User: The target is a LytTR family transcriptional regulator DNA-binding domain-containing protein from Cohnella.

Target sequence: MWLSVTRDQEGRSGLLNVSIEDVLYLESDFEKWVRVHTREEHFYIAGTLIYWTNAFQAAGHAFQKVDRNIVVHEPKIKRLDPVFAMAYFDCEIDKHAKKITLAQKYYKELVRKAGQHELTIMIAAAT

Starting nanobody, numbered sequentially along the chain: QVQLQESGGGLVQAGGSLRLTCALSERDYEIVFLGWFRQPPGKEREFVASLNRKSGRTHYTDSVKGRFTISRDNAENTLYLQMNSLKTEDTAVYYCAAIAFSRDDPDDLYIYWGQGTQVTVSS

The two are predicted to dock like this:
Amino acid sequence: MWLSVTRDQEGRSGLLNVSIEDVLYLESDFEKWVRVHTREEHFYIAGTLIYWTNAFQAAGHAFQKVDRNIVVHEPKIKRLDPVFAMAYFDCEIDKHAKKITLAQKYYKELVRKAGQHELTIMIAAAT
Amino acid sequence: QVQLQESGGGLVQAGGSLRLTCALSERDYEIVFLGWFRQPPGKEREFVASLNRKSGRTHYTDSVKGRFTISRDNAENTLYLQMNSLKTEDTAVYYCAAIAFSRDDPDDLYIYWGQGTQVTVSS
Repeated sequence: MWLSVTRDQEGRSGLLNVSIEDVLYLESDFEKWVRVHTREEHFYIAGTLIYWTNAFQAAGHAFQKVDRNIVVHEPKIKRLDPVFAMAYFDCEIDKHAKKITLAQKYYKELVRKAGQHELTIMIAAAT
Repeated sequence: QVQLQESGGGLVQAGGSLRLTCALSERDYEIVFLGWFRQPPGKEREFVASLNRKSGRTHYTDSVKGRFTISRDNAENTLYLQMNSLKTEDTAVYYCAAIAFSRDDPDDLYIYWGQGTQVTVSS
């Protein structure tokens, strides 16, 4: 399944397609546009985090709200830093690795899911 | 509360082996993950290995894969780190850690750390 995005907030770069399987997380600044993060870059879509969360969940994709402004593609989480409640999308991380902070409620849920084998997540502090 | 106590550190020559031991004592907590971390001189604490308490699944940082093994003995309530083919860059204070939920307040999640044990690898 494909998502039509732009490289800029105003759509002047034109439309391009990103696979939903490449989407790591969505981010908003509480304006009209949503930033779409992939491993190497980010893009923009119109609408709200609530709209896209509902649309992805209705289509069977495991997207979850993890903070007021962040919705994560939960199966893409590969590493959890338990000291700082941060999630990473690679088992090995460098200073360029994308990461998200987790609200305490979601952090606890994620740890519990990982402990119950609902998700395969490496528990490791960032270096 | 979870109590963790490391032992087995010391001075060893490169290429040698050490076995670290972490004695676990718990009351009123459910441990979900166990692990080893290390703090090299002048660096931040870094991940070494983890073990899922329920499944036994293990993960290792790349620099120790094939050389280090995390394991536990349920009968002795003990976590181990077997360290083989030691290198000078393995020199660090090693900490065992536990991630646990309180049984009295199941919404409370804690990370418990041991006091640390020094491992020094000389060339």

All structures and effects on binding discussed here are computed predictions, not measurements.

What does S50R/R57P do?

Advisor: It scores far below the starting design. In the binder's CDR2, S50 grazes target I123, while R57 hydrogen-bonds to and rests against target T120. Arginine adds bulk at 50 and proline removes the hydrogen-bonding side chain at 57, but the variant has no reliable pose, and neither substitution can be singled out.

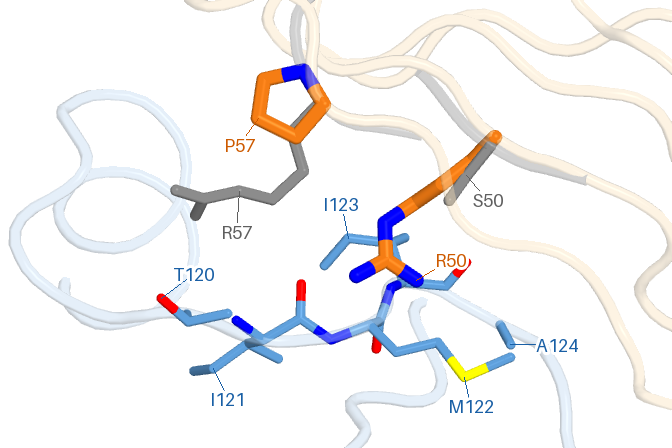
S50R/R57P laid onto the earlier pose near target T120 to A124, with old side chains gray, new ones orange and target residues blue. Here and below, any dashes link polar atoms that lie close in one sampled model; a bond that most other predictions lack is treated as absent in the text.

User: What about L109P in CDR3?

Advisor: This also scores far below the start, which remains the running best. L109 lies against target Y107, K108 and V111. Proline is shorter and constrains the backbone, but without a dependable pose the cause is unclear.

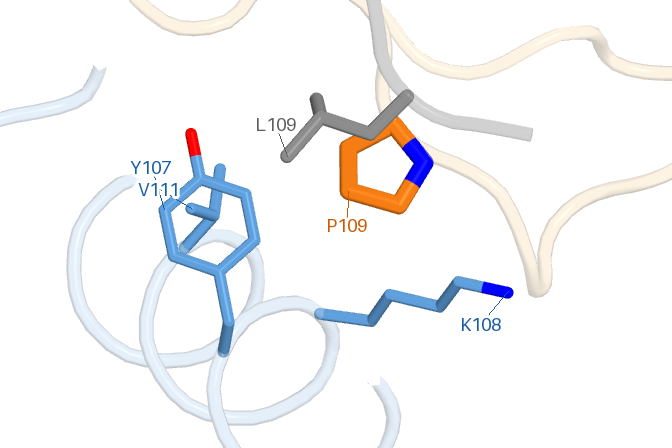
L109P beside target Y107, K108 and V111.

User: And K54V in CDR2?

Advisor: The variant scores below the running best. K54 leans on target H117. A short, branched valine may lack the reach, though the complex is too uncertain to tell.

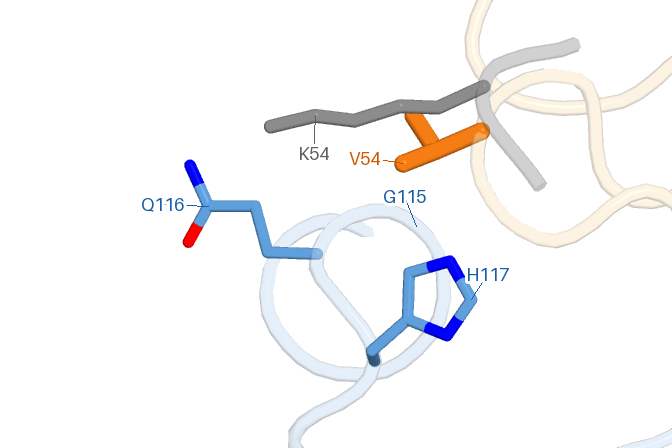
K54V near target G115, Q116 and H117.

User: How does D108Y fare?

Advisor: It falls far below the running best. D108, in CDR3, has no consistent target contact, and the variant cannot be placed confidently, so contacts do not explain the drop.

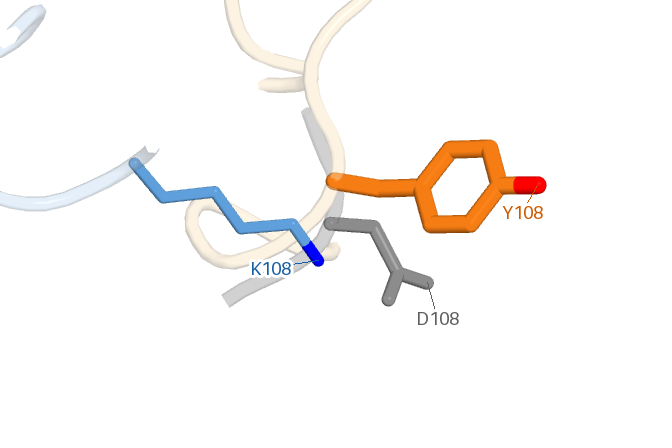
D108Y near target K108.

User: What happens with L109F?

Advisor: Phenylalanine scores far below leucine. Its rigid ring may fit poorly where leucine meets target Y107, K108 and V111, but no trustworthy pose confirms this.

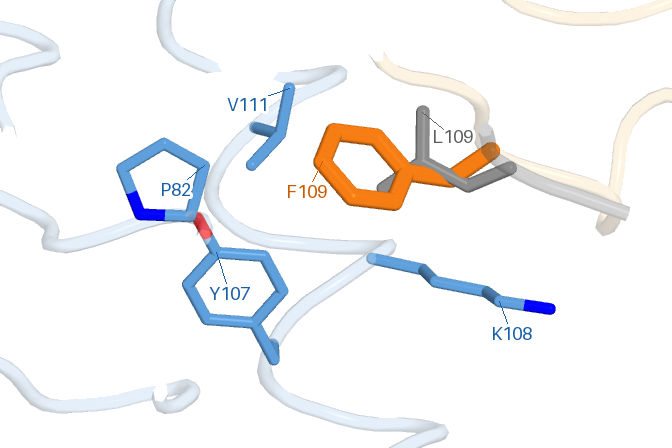
L109F with target P82, Y107, K108 and V111.

User: And I99L in CDR3?

Advisor: It scores above the start and becomes the running best. L99 keeps isoleucine's contact with target P82 and also reaches V111, although binder F47 loses target I123. Moving the side chain's branch outward probably suits this hydrophobic patch.

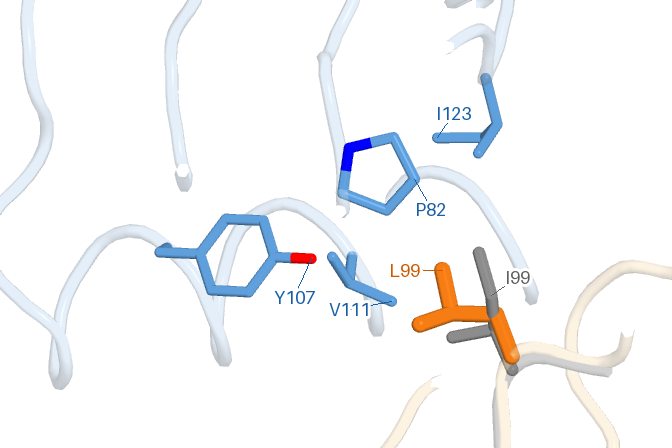
I99L among target P82, Y107, V111 and I123.

User: What does L109P do with L99 in place?

Advisor: The result is far below the running best. Proline retains leucine's contacts with target Y107, K108 and V111. Binder F47 and L99 gain target I123, and binder D108 hydrogen-bonds to target Q104, while binder I111 leaves target P82. That loss may matter, but these mixed changes do not clearly explain so large a drop.

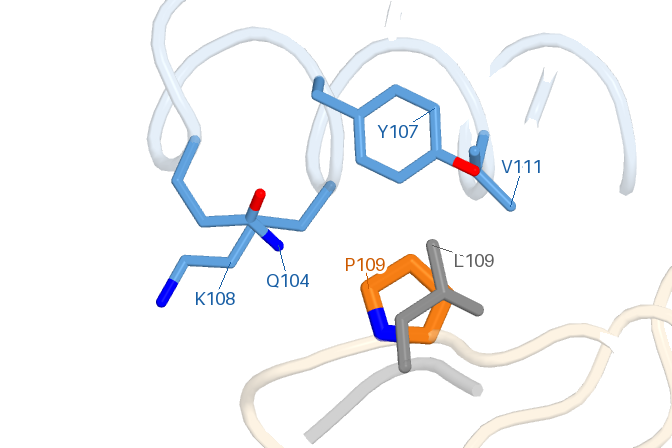
L109P with target Q104, Y107, K108 and V111.

User: How about P106Q in CDR3?

Advisor: It scores about level with the running best and is not kept. The backbone hydrogen bond from P106 to target R112 disappears, and glutamine only brushes target K108. Binder D107 and D108 gain salt bridges to target R112 and K108 respectively, perhaps offsetting the loss.

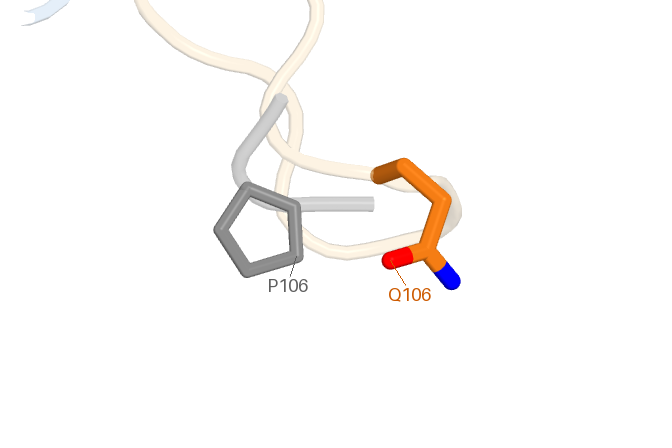
P106Q, with the old binder laid onto the new pose and no target residue close enough to draw.

User: And H59S in CDR2?

Advisor: There is little change, so H59 stays. Histidine rests on target M122, which serine hardly reaches, suggesting that this contact contributes little.

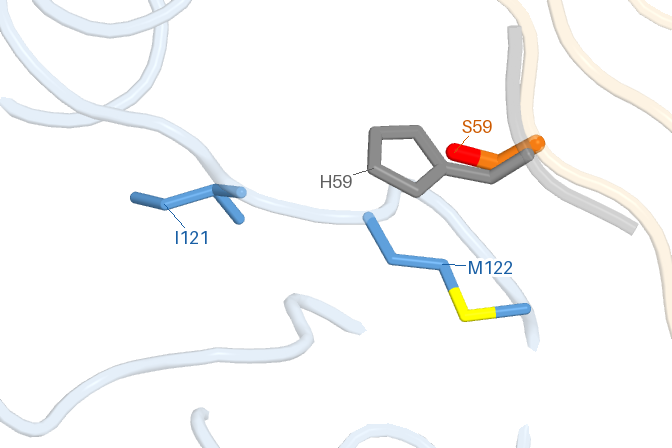
H59S near target I121 and M122.

User: What comes of L99I/F101W?

Advisor: The pair scores far below the running best. Both CDR3 positions lose target V111: I99 touches target P82 and I123, while W101 keeps only target K108 and R112. Binder framework residue E46 gains target T127. Uncovering the hydrophobic V111 is a plausible cause, though the substitutions' shares cannot be separated.

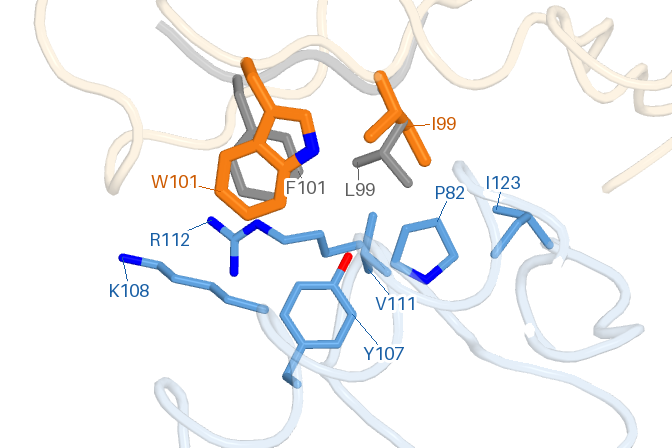
L99I/F101W with target P82, Y107, K108, V111, R112 and I123.

User: What about R57Y/F101Q?

Advisor: This lands far below the running best. There, R57 hydrogen-bonds to target H117 and T120, and F101 covers target K108, V111 and R112. Polar glutamine may replace that ring poorly, but two residues change and no reliable pose emerges.

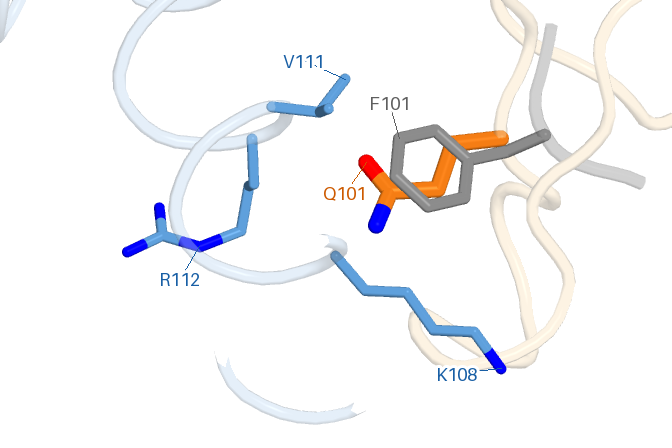
F101Q beside target K108, V111 and R112.

User: And R57Y/P106Q?

Advisor: It scores above the running best, and both substitutions carry forward alongside I99L. Tyrosine gives up arginine's hydrogen bonds and lies against target H117 and T120, while binder K54 gains target Q116. Q106 again loses the backbone bond to target R112 and skims K108, as binder D107 and D108 form salt bridges with those residues. Since P106Q alone makes little difference, the gain probably comes from tyrosine or from the combination.

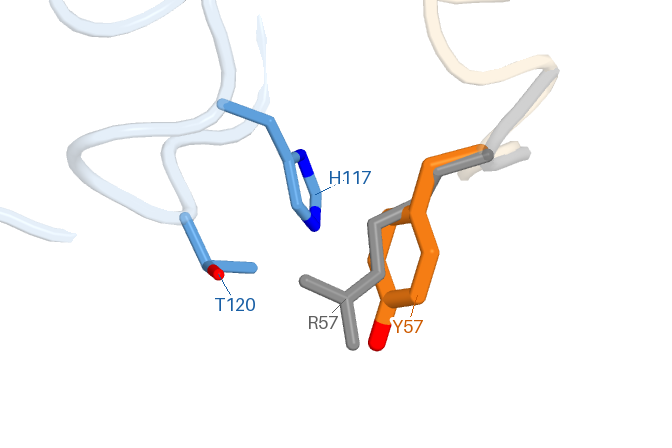
R57Y beside target H117 and T120.

User: How does S55E in CDR2 fare?

Advisor: Glutamate puts the design far below the running best. S55 sits against target H117, whereas E55 finds no lasting partner. Binder S50 and N52 lose hydrogen bonds to the target backbone at I123 and A114, and binder K54 loses target Q116, though binder V32 gains target V111. The longer, charged side chain seems to unsettle CDR2.

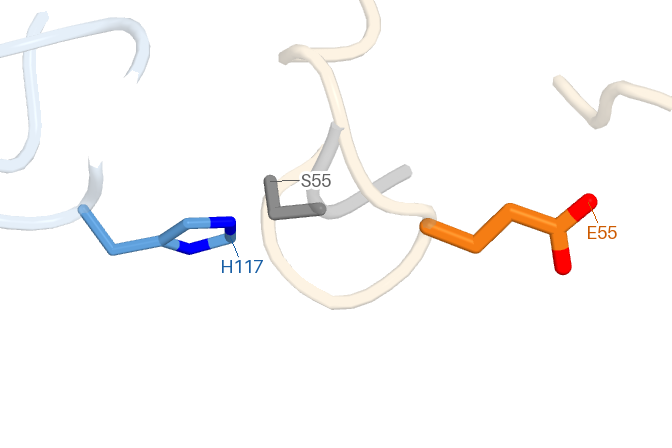
S55E near target H117.

User: What does L109P do on this background?

Advisor: Here it scores above the running best and is kept. Like leucine, proline touches target Y107, K108 and V111. Binder F37 gains target A124 and binder L99 gains target I123, while binder S50 loses its hydrogen bond to the I123 backbone. This time binder I111 keeps target P82. Only R57Y/P106Q separates this variant from the previous L109P variant, so that pair apparently lets proline fit, perhaps because removing P106 frees the loop.

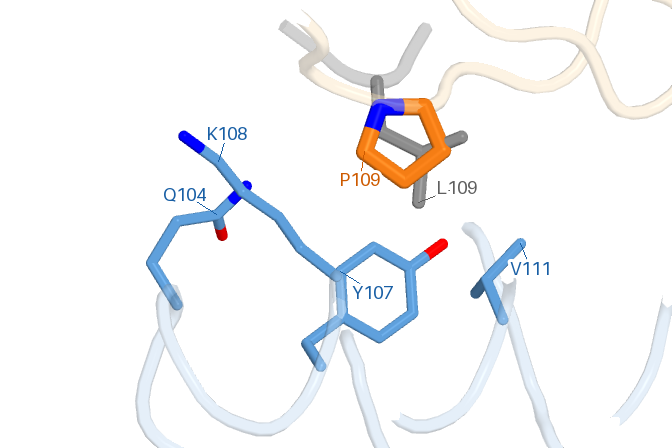
L109P beside target Q104, Y107, K108 and V111.

User: And N52Q in CDR2?

Advisor: It scores far below the running best. N52 hydrogen-bonds to the target backbone at A114 and G115, whereas glutamine bonds at A114 and L119. Binder F33 loses target G115, and binder K54 trades target Q116 for H117. New contacts also join binder V32 to target V111 and the binder's S55 backbone to target H117. The extra methylene probably shifts the loop into a poorer fit.

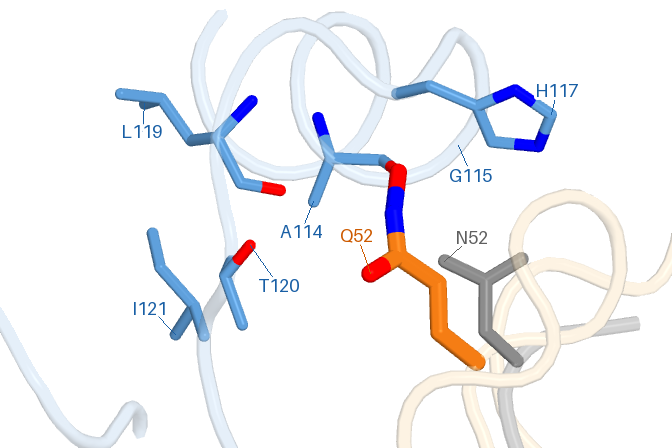
N52Q with target A114, G115, H117, L119, T120 and I121.

User: Which design is best overall?

Advisor: The one carrying R57Y/I99L/P106Q/L109P. It scores far above the start, and its predicted interface is moderately confident.

Final sequence: QVQLQESGGGLVQAGGSLRLTCALSERDYEIVFLGWFRQPPGKEREFVASLNRKSGYTHYTDSVKGRFTISRDNAENTLYLQMNSLKTEDTAVYYCAALAFSRDDQDDPYIYWGQGTQVTVSS

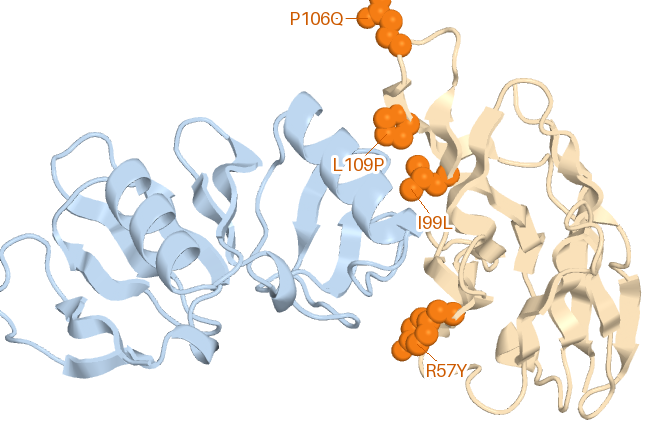
The final complex, with the target pale blue, the binder pale orange and side chains that differ from the start as orange spheres.

User: What does this target want from a binder?

Advisor: The predictions favor close hydrophobic cover of target P82, V111 and I123. Binder L99 reaches all three, supported by I111, F101 and F33 respectively, while framework F37 and F47 cover target M122, A124 and A125.

In CDR2, they favor asparagine at 52 for bonding to the target backbone, lysine at 54 for reaching target Q116, and a small serine at 55 beside target H117. Aromatic Y57 is favored together with Q106, while position 59 tolerates serine.

In CDR3, they favor aspartate at 108, near target Q104 and K108, and an aliphatic residue at 109: leucine, or proline once R57Y/P106Q is present.

They disfavor lengthening 52 to glutamine, valine at 54, glutamate at 55, and aromatic rings at 108 or 109. S50R/R57P and both variants replacing F101 also fare badly, although that evidence comes only from paired substitutions.